# Reading a nanobody's interface with a DUF1524 protein

The starting design was a 112-residue nanobody that sat against a DUF1524 domain-containing protein from Actinomycetota, mainly through CDR2 and the neighbouring framework. Residues are numbered sequentially along each chain, not by an antibody scheme.

Target sequence: MAAHTGYSRAKFSSGWGSIAQGDRTCDLRNYILTRDLTKITRKAYDWCLVATGDLKDPYTGKLIHFVRGVKTSNAVQIDHVVALSNAWGTGAQRISETSRYQLANDPLNLLAVDGPTNSSKSDKDASLFLPRVGYQCKYVARQLAVKKRYKLWVTSPEKSAMLRVLNTCPKQNLP

Starting nanobody: EVQLVESGGGLVQAGGSLRLSCVASGIDISIYSMAWYRQPPGNERDWVATIFGGVIILADSVKGRFTVSRDNAKNTLYLQMNSLEPEDTATYYCWDEQNKIWGQGTLVTVSS

Predicted starting complex, target first:
């Protein structure tokens, strides 16, 4: 594991990028909400903004009713499945700044999840945080796909935890 | 051999617009991560924008004023610059992240 000196979120970007969504360009947060929620409604004044929707939270299995608002939006957060701080310590400090911007804005590394669970996950790797059992195989596979794409490594404890999970799902493919 | 050729630079008054082009050969820009950088006179190159897989990321200093697009049939990357300010004066470069290749640059001068 490389040192964390020099890490800051600014090394990865200062906000969400954008992406085409139909005939419009929307911010990535709302794109991921559109991708991951069901029964979506949108704001009349701005089609990109998801107003409501239902999340079957992959990390806890809970059904969360997302409602956009100052006090309600944080119930669903967009997680960097490989946390940016973990990426920095496992190789992102050795790749280009452009690749770091991509890592932070890559839909492969982005997932709509339960806000409190996202806060608890923080920057932990698979040795320190795993979601509910029924999602662990997909979670580990997604983390490995991200780390492969951006030439990141896994630490020994992380590898051991990932192997324990993957031994329960020998047919799991990388996304 | 990968080559990137920028064009479209010039002199423009503050508040004006320019569209820069980066024609690529030897790569398929629809697959690759591409970026725009700029180098103000006497300064280092600064990142301006990145496009990859349909995702566009802009530097804070240009958000709302610049947009990035590409024409896959012409293998060309565009930087649309609106509401130009004197601080946007720089040589603008196209960058191929995969092959680590710079274009030759195109000069943009914004007068007040």
């Amino acid at each position: 594991m490389a040192a964390h000196t020099g890490y800051s979120r600014a090394k990865f970007s200062s906000g969400w990028g954008s992406i085409a969504q139909g005939d419009r360009t929307c911010d990535l947060r709302n794109y991921i909400l559109t991708r991951d929620l069901t029964k979506i409604t949108r704001k009349a004044y701005d089609w990109c903004l998801v107003a409501t929707g239902d999340l079957k939270d992959p990390y806890t299995g809970k059904l969360i009713h997302f409602v956009r608002g100052v006090k309600t939006s944080n119930a669903v957060q967009i997680d960097h499945v490989v946390a940016l701080s973990n990426a920095w310590g496992t190789g992102a400090q050795r790749i280009s700044e452009t690749s770091r911007y991509q890592l932070a804005n890559d839909p492969l590394n982005l997932l709509a999840v339960d806000g409190p669970t996202n806060s608890s996950k923080s920057d932990k790797d698979a040795s320190l945080f795993l979601p509910r059992v029924g999602y662990q195989c997909k979670y580990v596979a997604r983390q490995l796909a991200v780390k492969k794409r951006y030439k990141l490594w896994v630490t020994s404890p992380e590898k051991s935890a990932m192997l324990r999970v993957l031994n329960t799902c020998p047919k799991q493919n990388l996304p | 051999e990968v080559q990137l050729v920028e064009s479209g630079g010039g002199l423009v008054q503050a508040g004006g617009s320019l569209r820069l082009s980066c024609v690529a050969s030897g790569i398929d820009i629809s697959i690759y991560s591409m970026a725009w950088y700029r180098q103000p006179p006497g300064n280092e190159r600064d990142w301006v924008a990145t496009i990859f897989g349909g995702v566009i990321i802009l530097a804070d200093s240009v958000k709302g004023r610049f947009t990035v697009s590409r024409d896959n049939a012409k293998n060309t990357l565009y930087l649309q610059m609106n509401s130009l300010e004197p601080e946007d004066t720089a040589t603008y470069y196209c960058w191929d992240e995969q092959n680590k290749i710079w274009g030759q640059g195109t000069l943009v001068t914004v007068s007040s």

In CDR2, F52 lay on target Q102, N105 and D106, V55 on target I19, L28 and P107, and I57 on target Y101 and N105, while I56 paired its backbone with target strand residue S18. The binder's S33, Y37 and E97 made hydrogen bonds along the mostly helical target stretch from S96 to Q102.

All structures and outcomes here were computed by a predictive model, and real binding may differ. Each design was made from, and compared with, the best so far, called the parent sequence. Substituted positions always belong to the binder.

## CDR2 and its neighbours

The first design changed F to E at position 52, G to S at 54 and I to M at 56. F52 had covered target Q102, N105 and D106, G54 had grazed target S18 to A20, and I56 had bonded to the target S18 backbone. With these substitutions, binding was predicted to be far poorer. No reliable pose emerged, though replacing a ring with an acid near target D106 was plausibly costly.

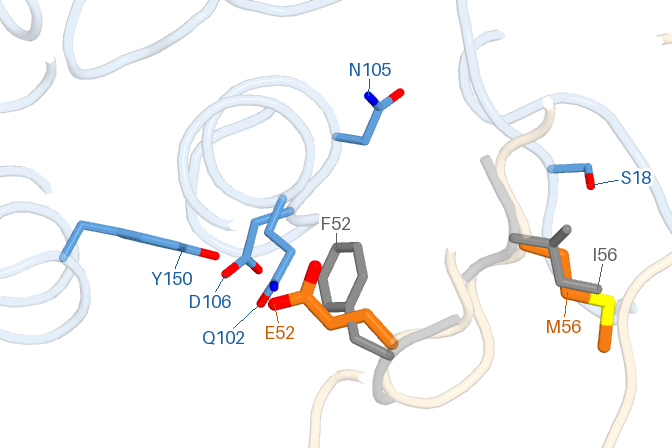
F to E at 52 and I to M at 56, overlaid on the parent's pose near target S18, Q102 and D106, with old side chains gray, new ones orange and target residues blue. Each close-up shows one of several predicted models, with close polar atoms joined by dashes; the text follows the consensus of the predictions, so the two can differ.

Next came F to Y at position 52, G to I at 54 and E to P at 97. Besides the same ring and glycine, this replaced a CDR3 glutamate that had bonded to target S96 and S99 and leaned on T98. The prediction was for greatly weakened binding. The complex could not be placed confidently; proline may have distorted CDR3, but its effect was not isolated.

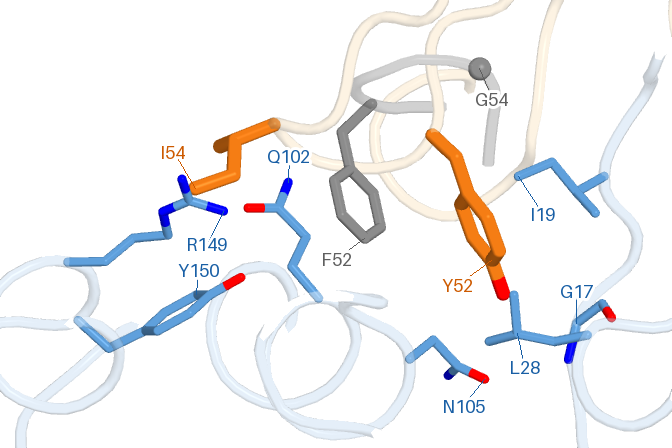
F to Y at 52 and G to I at 54, with target I19, L28, Q102 and N105.

Another design combined T to S at position 50, I to F at 56 and E to R at 97. The old residues had met target T98, the S18 backbone, and S96, T98 and S99, respectively. For this variant, modelled binding deteriorated sharply. S50 lost steady contact, F56 added packing on target S18, I19 and T25, and R97 bonded to target S99 and Q102 but left S96 and T98. Arginine may have been too long for that site.

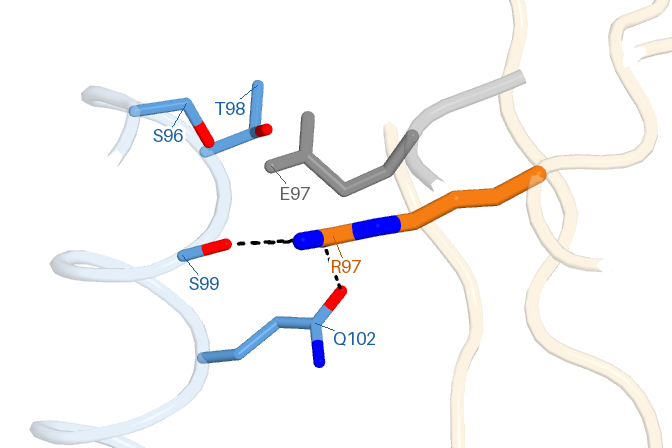
E to R at 97, with target S96, T98, S99 and Q102.

## Along the target helix

Still on the starting sequence, S to T at position 33 altered a CDR1 residue that had bonded to target Q102. Carrying it, the binder improved in predicted binding and became the parent sequence. T33 kept the bond and also packed against target Q102, although binder T50 eased off target T98. Threonine's extra methyl probably added fit while preserving the hydroxyl.

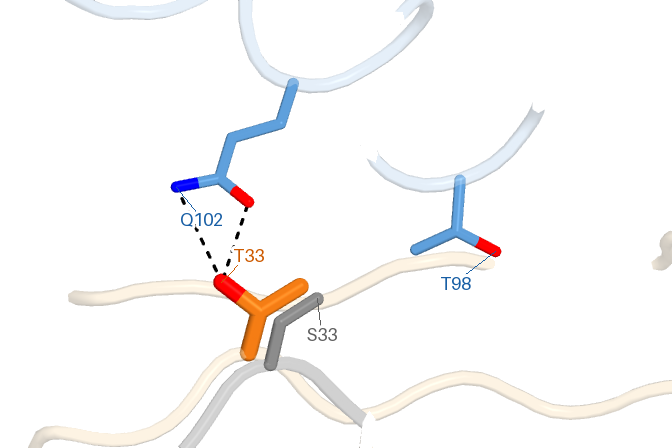
S to T at 33, with target T98 and Q102.

E to V at position 97 replaced the partner of target S96, T98 and S99. The binder bearing it was predicted to underperform the parent sequence. Valine still rested on target T98 but could not bond to the serines, suggesting that packing alone was insufficient here.

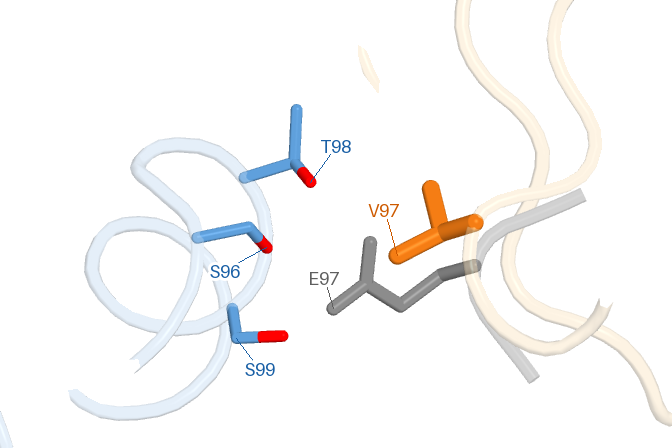
E to V at 97, with target S96, T98 and S99.

The following design made T to I at position 50, F to V at 52 and I to V at 56. T50 had skimmed target T98 and Y101, F52 had covered target Q102, N105 and D106, and I56 had paired with target S18. If all were changed together, binding was expected to be much poorer. There was no dependable pose to inspect, but valine may have been too small to replace the ring.

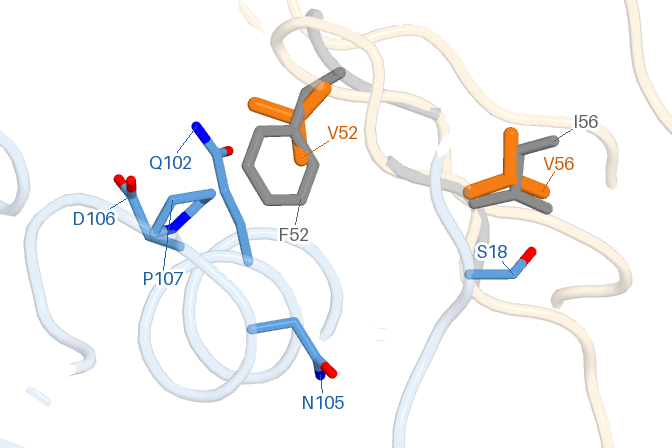
F to V at 52 and I to V at 56, with target S18, Q102, N105 and D106.

## Around the target strand

A to D at position 35 came with G to R at 54 and E to Q at 97. A35 had brushed target T98, G54 now shared a backbone bond with target A20, and binder E97 had held target S96 and S99. The computed verdict was weakened binding. R54 gained contacts with target I19, A20 and Y31, but Q97 bonded to target T98 and Q102 instead of the serines, and binder Y37 lost its bond to target T98. Losses at the helix may have outweighed gains at the strand.

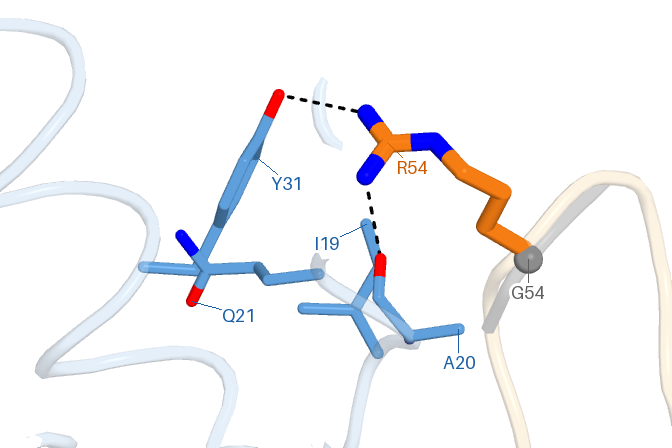
G to R at 54, with target I19, A20, Q21 and Y31.

Then came F to Y at position 52, G to A at 54 and V to L at 55. The old residues had engaged the target's Q102 patch, its A20 backbone, and its I19, L28 and P107, respectively. For this variant, predicted binding stayed about the same, and the parent sequence was kept. Y52 packed only on target Q102, A54 retained the backbone bond, and L55 traded target P107 for N105, perhaps covering ground the ring had left.

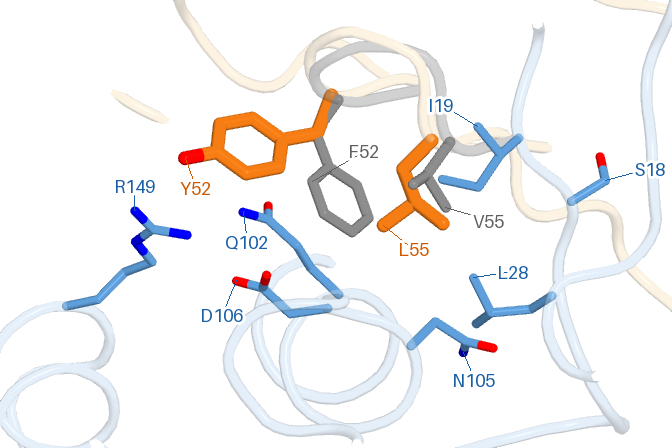
V to L at 55 and F to Y at 52, with target I19, L28, Q102 and N105.

I to F at position 56 was tried alone, where isoleucine had held target S18 through its backbone. Carrying phenylalanine, the binder was essentially unchanged in modelled binding and was not adopted. The bond survived and the ring settled on target S18 and T25, apparently adding little. Backbone bonds can often tolerate different side chains.

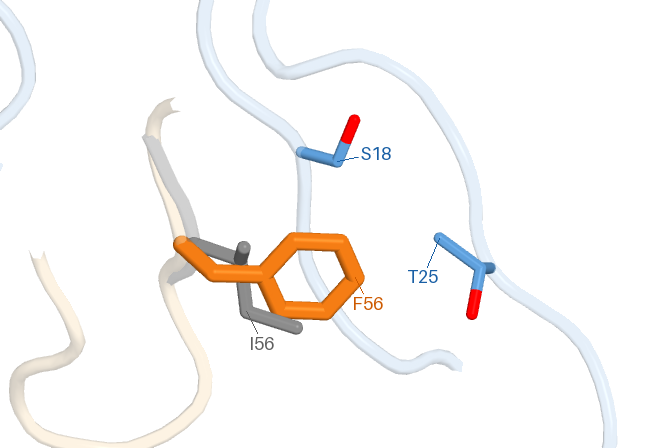
I to F at 56, with target S18 and T25.

## The face around target Y101 and T98

I to Q at position 57 replaced a hydrophobic contact with target Y101 and N105. The binder bearing it fell short of the parent sequence in the prediction. Glutamine retained both contacts and added a bond to the target Y101 backbone. That bond may not have repaid the cost of stripping water from an amide.

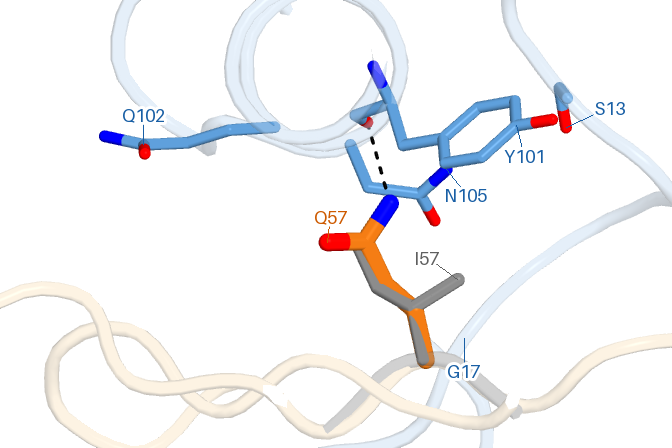
I to Q at 57, with target Y101, Q102 and N105.

Another design joined T to I at position 50, G to H at 54 and I to F at 57. T50 had grazed target T98 and Y101, G54 had bonded to target A20, and I57 had rested on target Y101 and N105. With these changes, binding was predicted to be far poorer. Yet contact grew: I50 packed on target T98 and Y101, H54 on target I19, and F57 spread to target S13, G15, W16 and G17. The ring may have crowded this region, and binder D46 approached the like-charged target E97, but the contacts gave no clear cause.

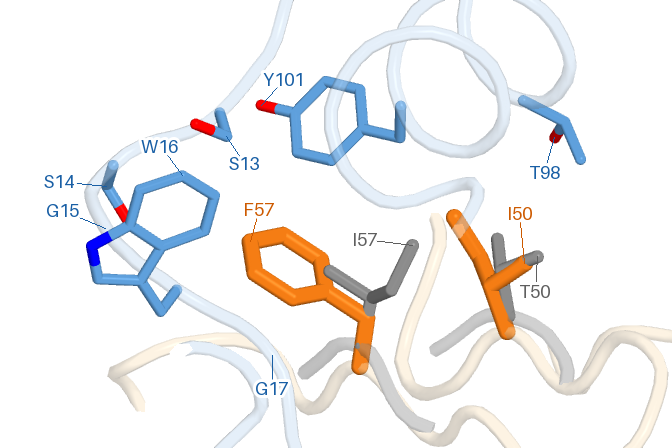
I to F at 57 and T to I at 50, with target S13 to G17, T98 and Y101.

F to G at position 52, I to T at 57 and E to L at 97 replaced residues that together had covered much of the target from S96 to D106. The prediction called for severely weakened binding. No trustworthy pose remained, plausibly because packing and hydrogen bonding were reduced at once.

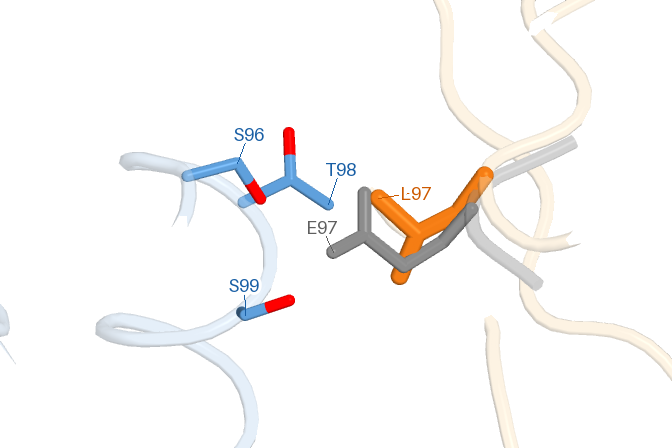
E to L at 97, with target S96, T98 and S99.

I to F at position 56 returned with E to N at 97 and Q to N at 98. I56 had paired with target S18, binder E97 had engaged target S96, T98 and S99, and Q98 had lacked a stable partner. For this variant, predicted binding improved, making it the parent sequence. N97 preserved the glutamate's contacts, F56 lay on target S18 and T25, N98 stayed unengaged, and binder T50 regained target T98. Since F56 alone had been neutral, the shorter CDR3 side chains may have helped, though neither was tested separately.

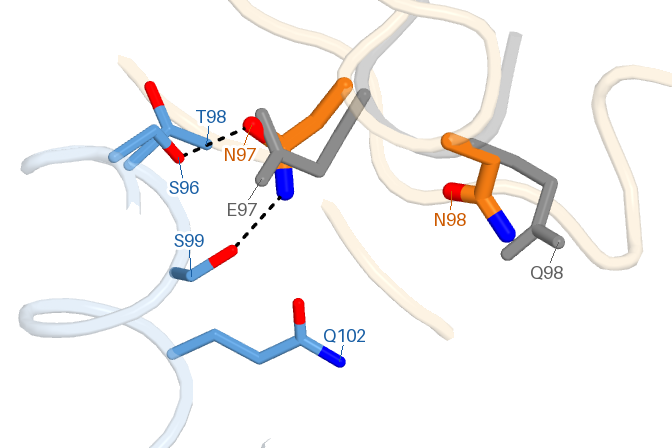
E to N at 97 and Q to N at 98, with target S96, T98, S99 and Q102.

## The CDR2 tip and CDR1

V to L at position 55 was now made alone, where valine had nestled against target I19, L28 and P107. Carrying leucine, the binder was greatly impaired in predicted binding. L55 again exchanged target P107 for N105, and binder F52 lost target N105. The longer side chain may have competed with the ring; its earlier tolerance alongside Y52 and A54 suggested a dependence on context.

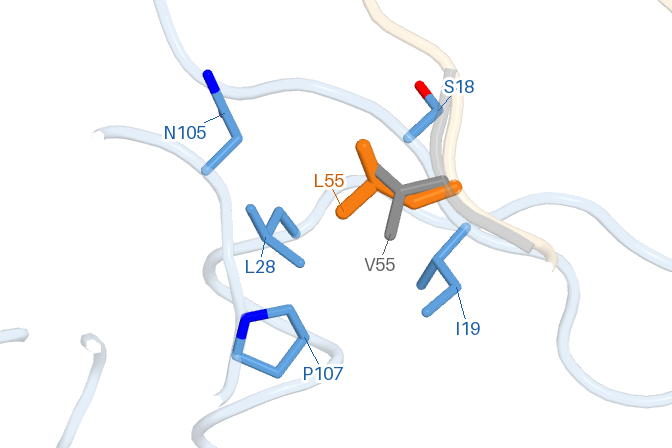
V to L at 55, with target I19, L28, N105 and P107.

T to A at position 33 shortened the residue that had bonded to and packed against target Q102. The binder bearing it underperformed the parent sequence in the model. Alanine only brushed target T98 and Q102, supporting a role for threonine's hydroxyl and methyl.

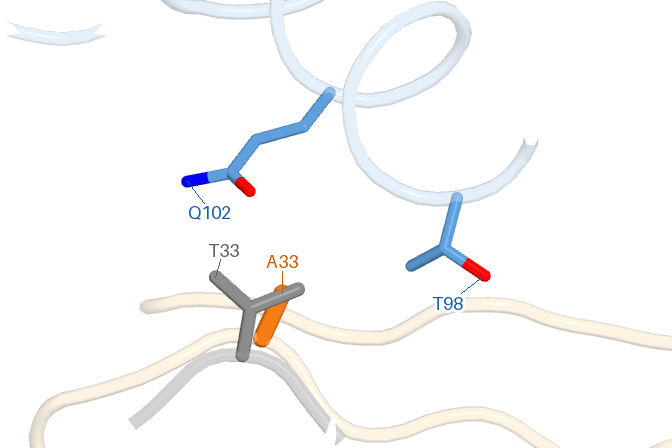
T to A at 33, with target T98 and Q102.

T to I at position 50 came with G to L at 54 and L to Y at 58. T50 had rested on target T98, while G54 had only skimmed target S18 to A20, and L58 target S14. With these substitutions, binding was expected to be better, and this design became the parent sequence. I50 spanned target T98 and Y101, L54 packed on target I19 and A20 with a backbone bond to A20, and Y58 remained peripheral. Binder K63 gained a bond to the target S14 backbone, although F56 left target T25 and binder D46 neared target E97. Added hydrophobic coverage plausibly helped, but no single substitution could be credited.

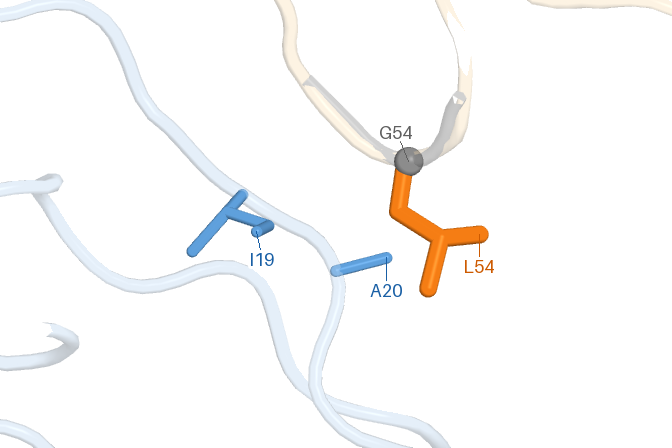
G to L at 54, with target I19 and A20.

L to F at position 54 was combined with V to L at 55 and N to T at 97. L54 had covered target I19 and A20, V55 target I19, L28 and P107, and N97 target S96, T98 and S99. The computed verdict was much weaker binding. Without a credible pose the cause stayed uncertain, although L55 had already been harmful alone.

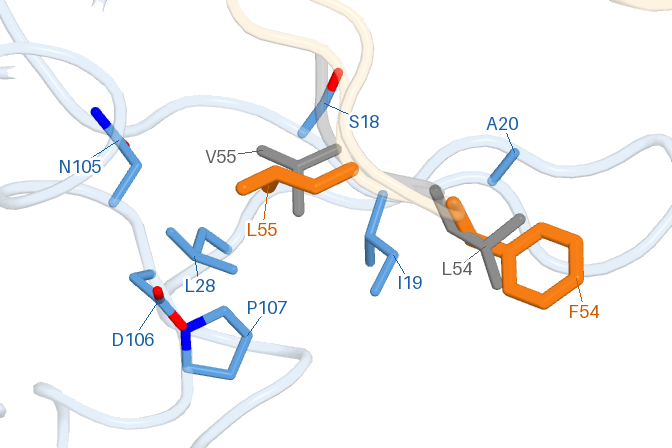
V to L at 55 and L to F at 54, with target I19, A20, L28 and P107.

## The whole interface

The best design carried T33, I50, L54, F56, Y58, N97 and N98. It had a confidently modelled interface and was predicted to bind far better than the start.

Final nanobody: EVQLVESGGGLVQAGGSLRLSCVASGIDISIYTMAWYRQPPGNERDWVAIIFGLVFIYADSVKGRFTVSRDNAKNTLYLQMNSLEPEDTATYYCWDNNNKIWGQGTLVTVSS

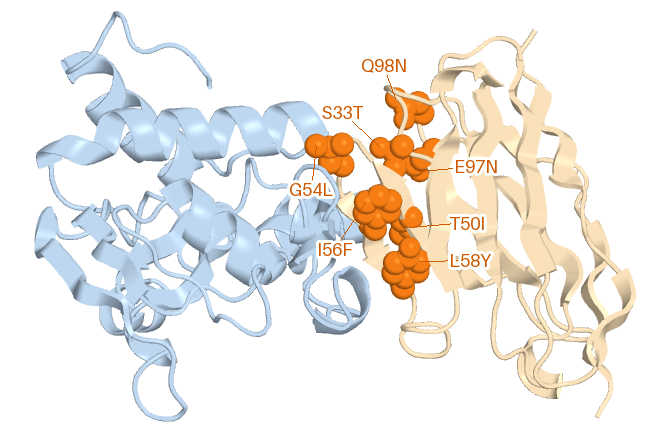
The final complex, with the target pale blue, the binder pale orange and side chains that differ from the start as orange spheres.

Along the target helix, the predictions favored compact polar residues: threonine at binder position 33 for target Q102, and asparagine at 97 for target S96 and S99. In CDR2 they favored hydrophobic side chains of matched size, with an aromatic ring at 52, valine at 55 against target I19, L28 and P107, and isoleucine at 57 against target Y101 and N105. Isoleucine at 50 and leucine at 54 were favored as part of a combination, and the backbones of 54 and 56 held target A20 and S18.

The predictions disfavored designs that removed the ring at 52, gave up the hydrogen bonds at 33 or the serine bonds at 97, made 57 polar or bulkier, or placed leucine at 55 beside binder F52. Extra contact alone was a poor guide: the favored designs kept these anchors and refined the fit around them.